# Minibinder variants against an AAA+ ATPase domain-containing protein

The target was an AAA+ ATPase domain-containing protein from Candidatus Marsarchaeota group 2.

Target sequence: MSKWTSIGSEIAQFMEEKGRTLLVKGLPGTGKTTLALTIMQHVRGKPKIYVSTKLPEEMVRSLLPWSERLFLGENRFEDATLITPELFVSQIFEAARNGASIIVLDSWDTFAKRMDSPLRMRTEGSIVTAARSFGTRVVFVSEEPTQTTLDYTVDGVVELRTTTLDGRRLREMELVKLRGTRIASPYMLYTLSGANFTAFSEFTQPEYR

Starting minibinder: MLSEEEIDDIAERILFAAKKDSGEARRLLRKMLKAYFAGEASDEEIDEHINAMTKGEDPDLPFIIRYNLKRLRRALRRR

Predicted complex (target, then binder):
């Protein structure tokens, strides 16, 4: 694995392990889909599955032209804009059971809002358990701004936001938690140019001066 | 003063972000970084160098790199 990656070394190291679950949070326009697909591209193994509840494949390819290459071969784009939550969950478990390397759920909110709290909590817990049991990585994408039980259930949480620095609007990623992975720099600025997500970690200060 | 290894690490990260992989770009950037952290190059000189090498990339990228370099220099001077 390269020392320097577009998703940052902490996320790359975290997602290297099979069965890890990650929540990517942020308001619309912060690049959540771009990050999630970049993680999907980075992760080893096949098949890789992207499940979309909001955007058809043609629109994703238009917004992120590089993603066309990602969906060649065994990797799948699953259009979930019109399916029921029950069918959606069944398809996740089937994919994990059949050896999917990673499943990206973009966005989870679409199904979560159609479940009452007990059902949602049970479903989220079951997906995380299935991820661990089958060795399938799962990325949840969410626009929900507040902490929910999902935040506590998953292995990692990354938040994308806009910040102002010296009068300039910039994009900031926070590594809120990554279980089992050391976080040296929890905040970093990132760019989305050319539909590419690129994080820039802070330079580490020498400690032995 | 940063060691050669620390300068190399900073340079390689900047080159990665700027999508530069030529030996000349690497050598010139290392030279500029050494001068900057030794106090021999101004903020304006490092800014110009970073702007030139990131031309064509995300317009926020040169700002991000310059911001992080200046933060590091400030931190080193507090010692």
């Amino acid at each position: 694995m390269s020392k320097w990656t577009s998703i940052g070394s902490e996320i790359a190291q975290f997602m290297e392990e099979k069965g890890r679950t990650l929540l990517v949070k942020g308001l619309p326009g912060t690049g959540k889909t771009t990050l999630a697909l970049t993680i999907m591209q980075h992760v080893r193994g096949k098949p890789k599955i992207y499940v979309s509840t909001k955007l058809p494949e043609e629109m994703v390819r238009s917004l992120l032209p590089w993603s066309e290459r990602l969906f060649l071969g065994e990797n799948r784009f699953e259009d979930a804009t019109l399916i029921t939550p029950e069918l959606f969950v069944s398809q996740i478990f089937e994919a994990a059971r059949n050896g999917a390397s990673i499943i990206v759920l973009d966005s989870w909110d679409t199904f979560a809002k159609r479940m009452d709290s007990p059902l949602r909590m049970r479903t989220e817990g079951s997906i995380v358990t299935a991820a661990r049991s089958f060795g399938t990585r799962v990325v949840f994408v969410s626009e929900e701004p507040t902490q929910t039980t999902l935040d506590y259930t998953v292995d990692g949480v990354v938040e994308l936001r806009t910040t102002t620095l010296d009068g300039r609007r910039l994009r900031e990623m926070e590594l809120v938690k990554l279980r089992g992975t050391r976080i040296a720099s929890p905040y970093m600025l990132y760019t989305l140019s050319g539909a590419n997500f690129t994080a820039f970690s802070e330079f580490t200060q020498p400690e032995y001066r | 003063m940063l060691s050669e290894e620390e300068i190399d690490d900073i340079a390689e990260r900047i080159l990665f972000a700027a999508k530069k992989d030529s030996g000349e770009a690497r050598r010139l950037l290392r030279k500029m970084l050494k001068a900057y952290f030794a106090g021999e190059a101004s903020d304006e000189e490092i800014d110009e160098h970073i702007n030139a090498m990131t031309k064509g990339e995300d317009p926020d990228l040169p700002f991000i790199i310059r911001y992080n370099l200046k933060r590091l220099r400030r931190a080193l001077r507090r010692r």

All structures and outcomes below were computed, and none was tested by experiment.

## The two contact helices

R71Q left predicted binding about where it was. In the starting design, which served as the first baseline, R71 on binder helix 4 formed a salt bridge with target E202. The neutral glutamine made no lasting contact, so the ion pair seemed to contribute little, perhaps because water competes well for such charges. The mutation was not carried forward.

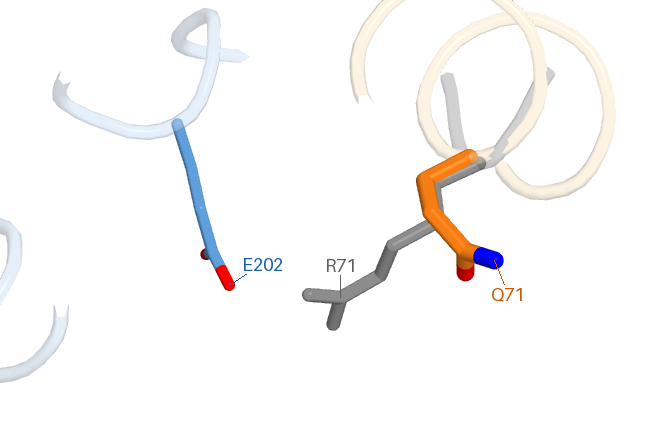
R71Q beside target E202, with the old side chain in gray, the new one in orange and the target in blue. The close-ups each come from a single predicted structure, whose polar contacts are dashed; the text goes by what most predictions agree on, which may be fewer bonds.

F16R was flagged for lower predicted affinity. On binder helix 1, F16 had rested against target W4, T5 and S6, whereas arginine reached only W4. A flexible, charged side chain probably covered this patch less well than the flat ring, and the baseline kept F16.

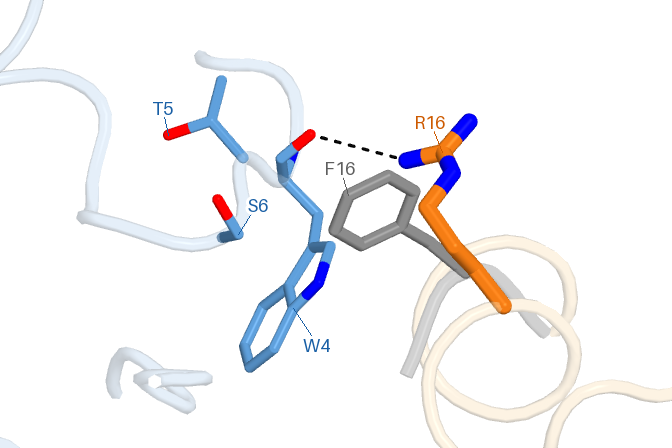
F16R with target W4, T5 and S6.

In the presence of I65W, modelled binding appeared greatly diminished. I65 on binder helix 4 had packed against target F200. The variant could not be placed reliably on the target, so its contacts were unknown, but the indole may have been too bulky for the space isoleucine filled.

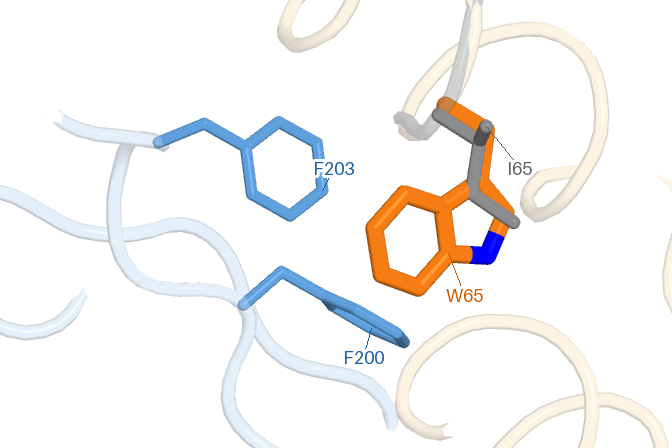
I65W near target F200 and F203.

## The loop before helix 4 and the outer contacts

D58S made little difference to predicted binding and was not adopted. D58, in the binder loop leading into helix 4, had touched target T191 and S193 and hydrogen bonded to the backbone of L192 and S193. Serine kept the packing and bonded to S193 through its own backbone. Elsewhere, binder D60 lost its salt bridge to target R171, while binder R79 gained a hydrogen bond to the backbone of target P206. A small polar residue apparently sufficed at position 58, even without a charge.

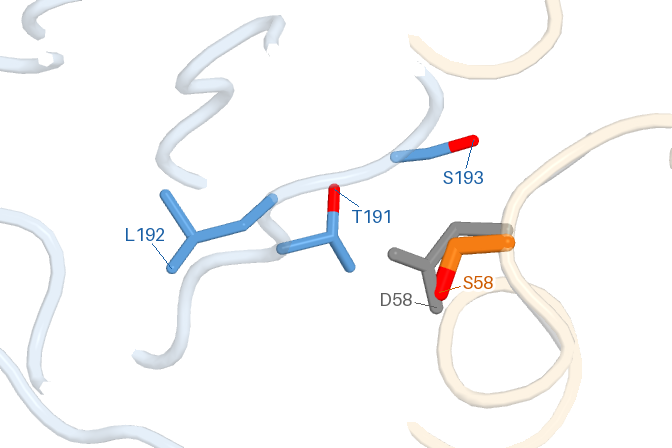
D58S with target T191, L192 and S193.

For D58W, the predicted affinity went down. Tryptophan touched only target S193 and made none of the aspartate's hydrogen bonds. The backbone of binder P59 also lost its bond to target R168, and binder N68 came away from target F200, suggesting that the large ring disturbed the seating of both loop and helix.

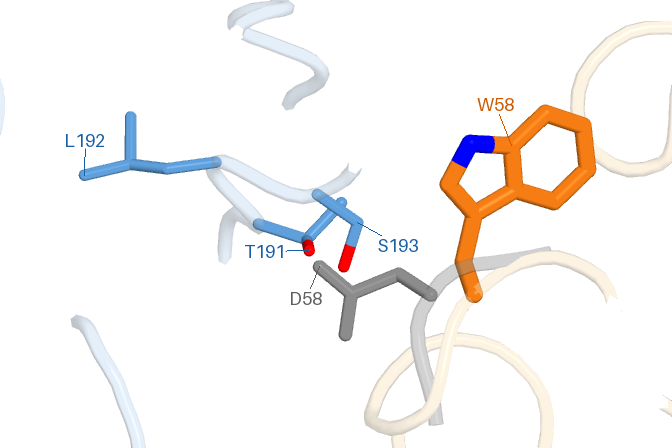
D58W beside target T191, L192 and S193.

With L2F+K19L present, computed binding appeared much weaker. Both positions lay in binder loops, where L2 had leaned on target P206 and K19 had only grazed target N196. No dependable pose emerged, so the contacts offered no explanation, and neither mutation could be blamed alone.

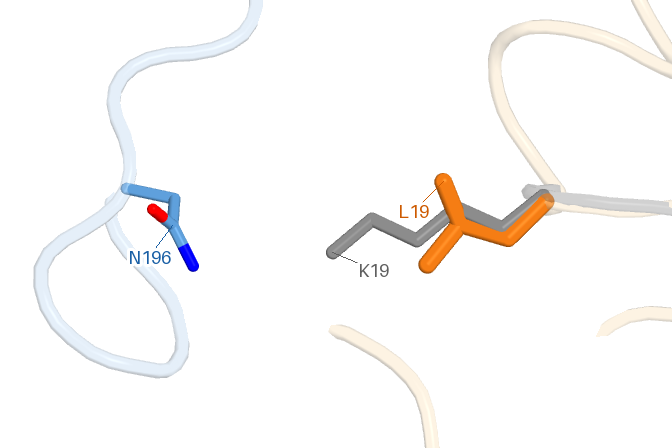
K19L near target N196, with the variant laid onto the baseline pose.

D58S+D60K severely impaired predicted binding. In the baseline, binder D58 had lain along target T191 to S193, while D60, at the start of helix 4, had formed salt bridges with target R168 and R171 and packed against L170. The variant's placement was too uncertain to read contacts from. Because D58S alone had been tolerated, the likely cause was D60K, which brought a positive charge to a site facing two arginines.

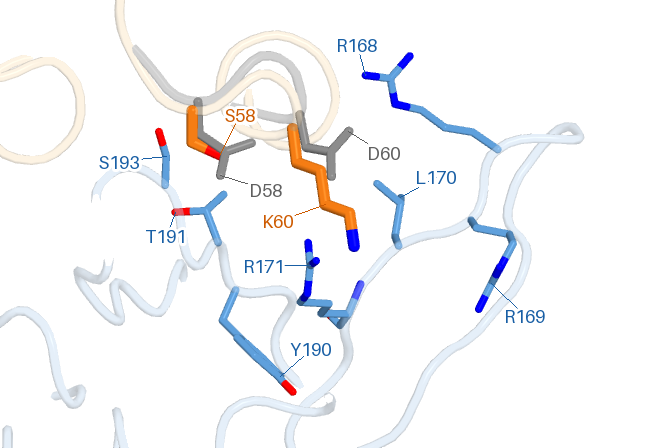
D58S+D60K overlaid on the baseline pose, with target residues including R168, L170, R171, T191 and S193.

E12I registered a drop in predicted affinity. E12 on binder helix 1 had hardly reached target W4. Isoleucine packed against both S2 and W4, and binder R71 added packing against target E202. These gains did not explain the decline, and showed that more contact need not mean a better design.

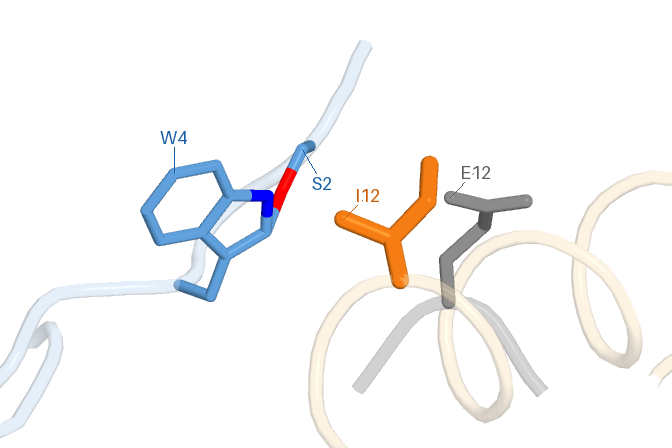
E12I with target S2 and W4.

In the presence of D58Q, predicted binding appeared sharply reduced. The aspartate's hydrogen bonds to the backbone of target L192 and S193 had no readable counterpart, since the variant gave no trustworthy pose. Glutamine is polar, like the tolerated serine, so its length may have been the problem, although that left unexplained why it fared worse than tryptophan.

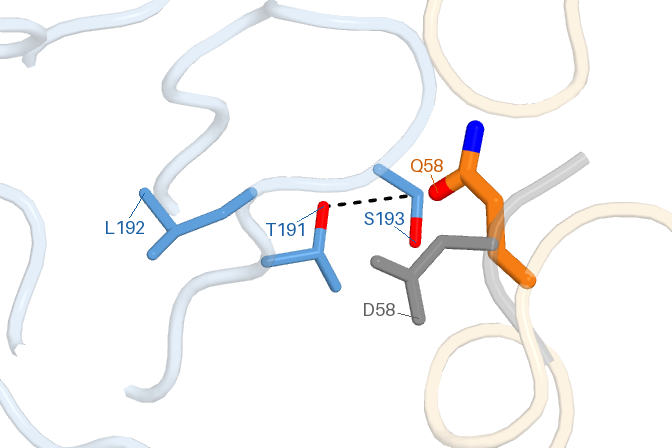
D58Q alongside target T191, L192 and S193.

## Around target R168

F63E weakened modelled binding. F63 on binder helix 4 had covered target L165, R168 and L170. Glutamate kept only R168 and formed a salt bridge with it, while binder D60 lost its own bridge to R168 and binder P59 lost its backbone bond there. Binder I64 gained contact with target Y190. The new ion pair seemed to displace existing interactions while giving up the cover over two leucines.

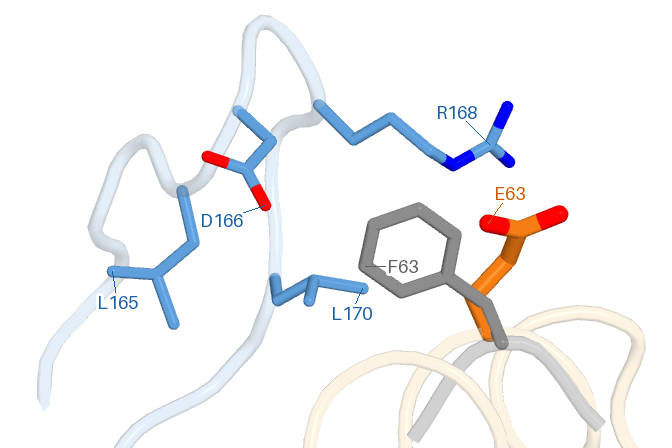
F63E among target L165, D166, R168 and L170.

D60R was flagged for a large fall in predicted affinity. The aspartate had paired with target R168 and R171, whereas the arginine variant had no reliable bound arrangement. Together with the earlier lysine variant, this pointed to charge repulsion at binder position 60.

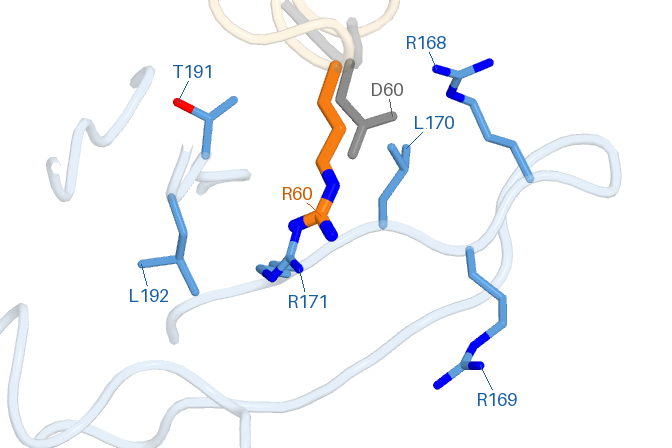
D60R laid onto the baseline pose, with target residues including R168, L170 and R171.

## The aromatic patch and its surroundings

With R13W+L72T present, predicted binding appeared diminished. R13 on binder helix 1 had packed against target W4, F200, S201 and F203 and hydrogen bonded to the backbone of S201 and E202. Tryptophan kept the aromatic neighbours but lost those bonds. On helix 4, L72 had packed against target F203 and Q205, while the smaller threonine only brushed F203 and T204. Target F200 also lost binder I65 and N68 and gained L61. Either the missing bonds or the thinner packing could have been responsible.

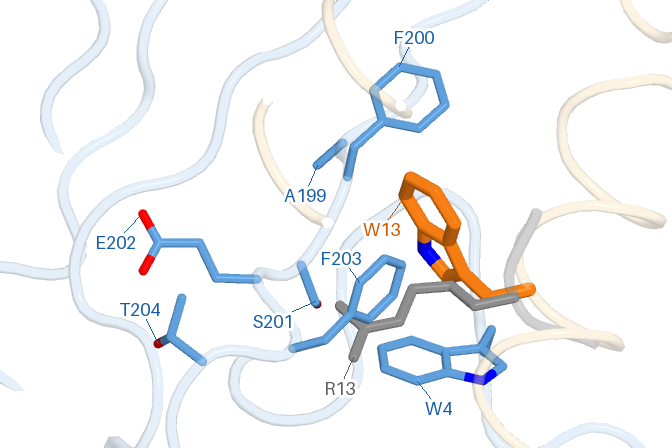
R13W with target residues including W4, F200, S201, E202 and F203.

L76Q impaired computed binding. L76, near the end of binder helix 4, had sat against target P206, and glutamine found no stable partner. The nonpolar proline ring probably suited leucine better than an amide that is readily solvated.

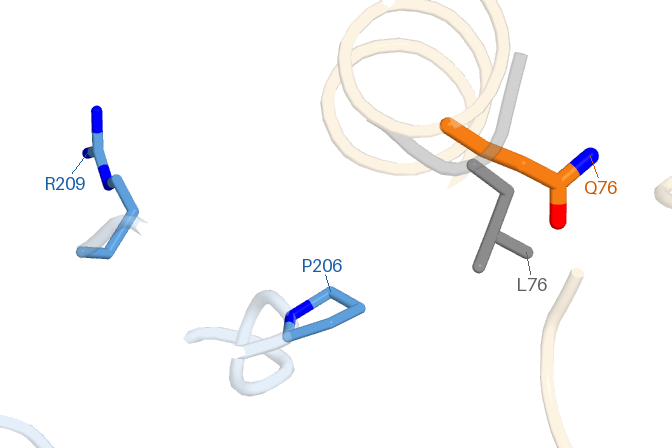
L76Q near target P206 and R209.

For D58A, back in the binder loop, predicted affinity was down. Alanine still touched target T191 and S193 but made no hydrogen bond. Binder P59 lost its backbone bond to target R168, and binder D60 its bridge to target R171. That bridge had also been lost with the tolerated serine, so the missing hydrogen bonds were the likelier cause. Across all substitutions at 58, the position seemed to need a residue both short and polar.

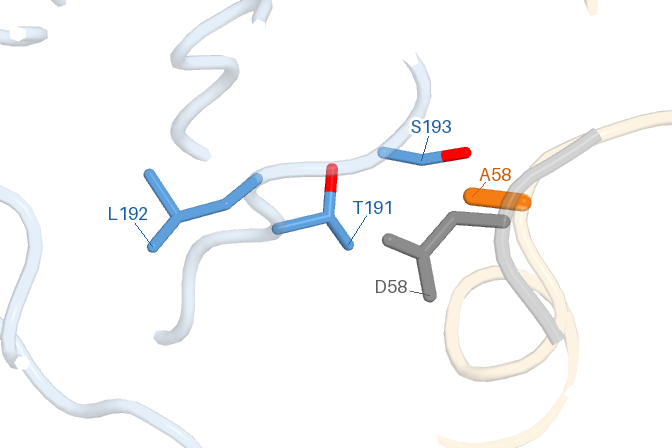
D58A with target T191, L192 and S193.

In the presence of F16H, modelled binding appeared weaker. Histidine held none of the phenylalanine's contacts with target W4, T5 and S6. A smaller, more polar ring was apparently a poor substitute in this setting, and the starting design remained the baseline.

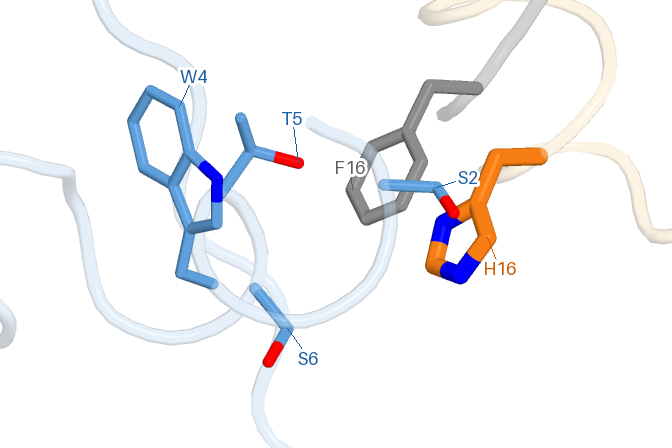
F16H beside target S2, W4, T5 and S6.

N68Y improved predicted binding and became the new baseline. N68 on binder helix 4 had touched target F200 and F203. Tyrosine extended that packing to L189, S201 and E202 and hydrogen bonded to the backbone of L189 and F200. Binder R71 gained packing against target E202, while binder R13 lost its bond to that residue's backbone. Tyrosine plausibly suited the site because its ring covered nonpolar surface while carrying a hydroxyl within reach of the target's strands.

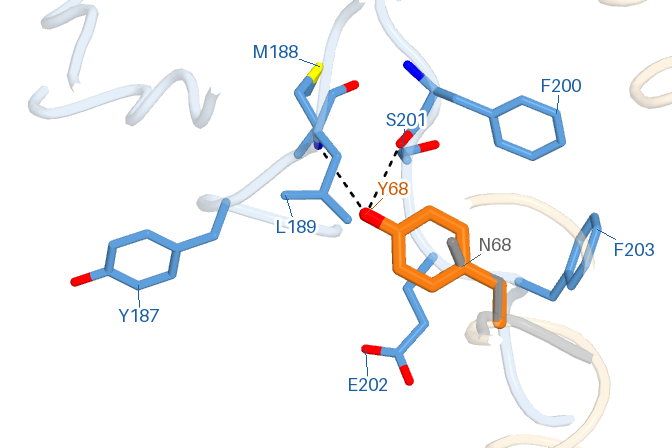
N68Y with target residues including L189, F200, S201, E202 and F203.

## Beside target W4 and R168

F16E+F63Y, made on the N68Y baseline, was flagged for higher predicted affinity, and both mutations were carried forward. Binder E16 only skimmed target W4, where F16 had covered W4, T5 and S6. Binder F63 had touched target R168 and L170 in this baseline, and Y63 kept only R168.

The gains lay elsewhere. Binder R13 recovered its bond to the backbone of target E202, binder A17 met target W4, and binder L61 met target F200. Meanwhile, binder L2 left target P206, and binder E6 and D9 lost salt bridges to target R209 and K3, respectively. The binder may have settled differently, since the mutated residues' own contacts did not explain the improvement. Neither mutation could be credited alone, but the F16 packing was evidently dispensable in this combination, despite the earlier losses with arginine and histidine.

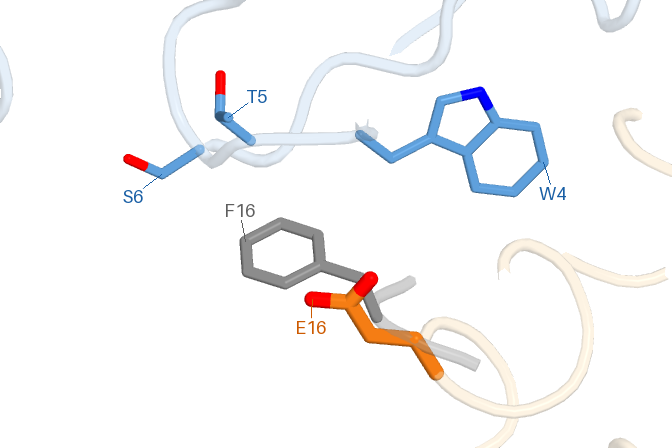
F16E with target W4, T5 and S6.

With D9E+R13I added to that baseline, predicted binding appeared diminished, and the pair was dropped. Position 9 on binder helix 1 had no persistent target contact as either acid. Binder R13 had packed against target W4 and F203 and bonded to the backbone of S201, E202 and F203; isoleucine touched W4, F200 and F203 without those bonds. Binder E16 gained packing against target W4, and binder Y63 gained a hydrogen bond to target D166 and contact with L170. Binder I64 and Y67 lost contact with target L170 and D166, respectively. Loss of the arginine's hydrogen bonds was a plausible cause, as with R13W+L72T, although position 13 was never changed alone.

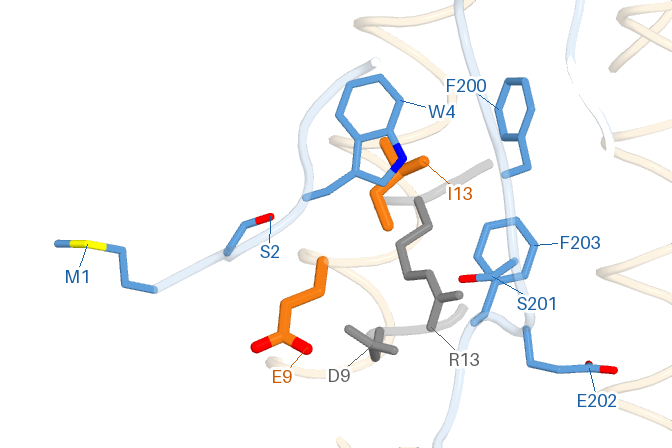
D9E+R13I with target residues including W4, F200, S201, E202 and F203.

## The whole interface

The best design overall was F16E+F63Y+N68Y. It was predicted to bind far better than the starting design, and its interface was modelled with confidence.

Final sequence: MLSEEEIDDIAERILEAAKKDSGEARRLLRKMLKAYFAGEASDEEIDEHINAMTKGEDPDLPYIIRYYLKRLRRALRRR

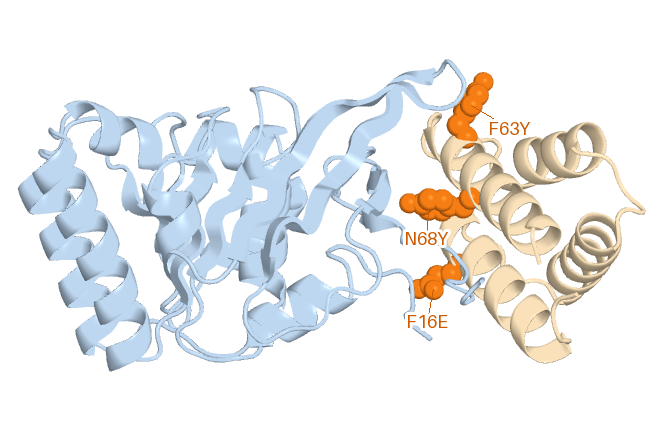
The final complex, with the target in pale blue, the binder in pale orange and the side chains of F16E+F63Y+N68Y as orange spheres.

The predictions favored a binder that covered target W4, L189, F200 and F203 with nonpolar side chains, supplied by binder I10, I14, A17, L61, I64, I65 and L69. They also favored residues that combined packing with hydrogen bonds to the target backbone. Tyrosine at binder position 68 was the only gain traced to a single mutation, and arginine at 13 appeared to serve a similar role. Near target R168 and S193, the preference was for an acid at binder position 60, a short polar residue such as aspartate or serine at 58, and an aromatic ring at 63. Leucine was preferred to glutamine at binder position 76 in the starting design, whereas the salt bridge from 71 mattered little. Position 16 accepted glutamate alongside Y63 and Y68, although arginine and histidine had each fared worse in the starting design.

The predictions most strongly disfavored a positive charge at binder position 60, tryptophan at 65, glutamine at 58 and the L2F+K19L pair. They also went against tryptophan or alanine at 58, glutamate at 63, isoleucine at 12, and both pairs that traded R13 for a hydrophobic residue.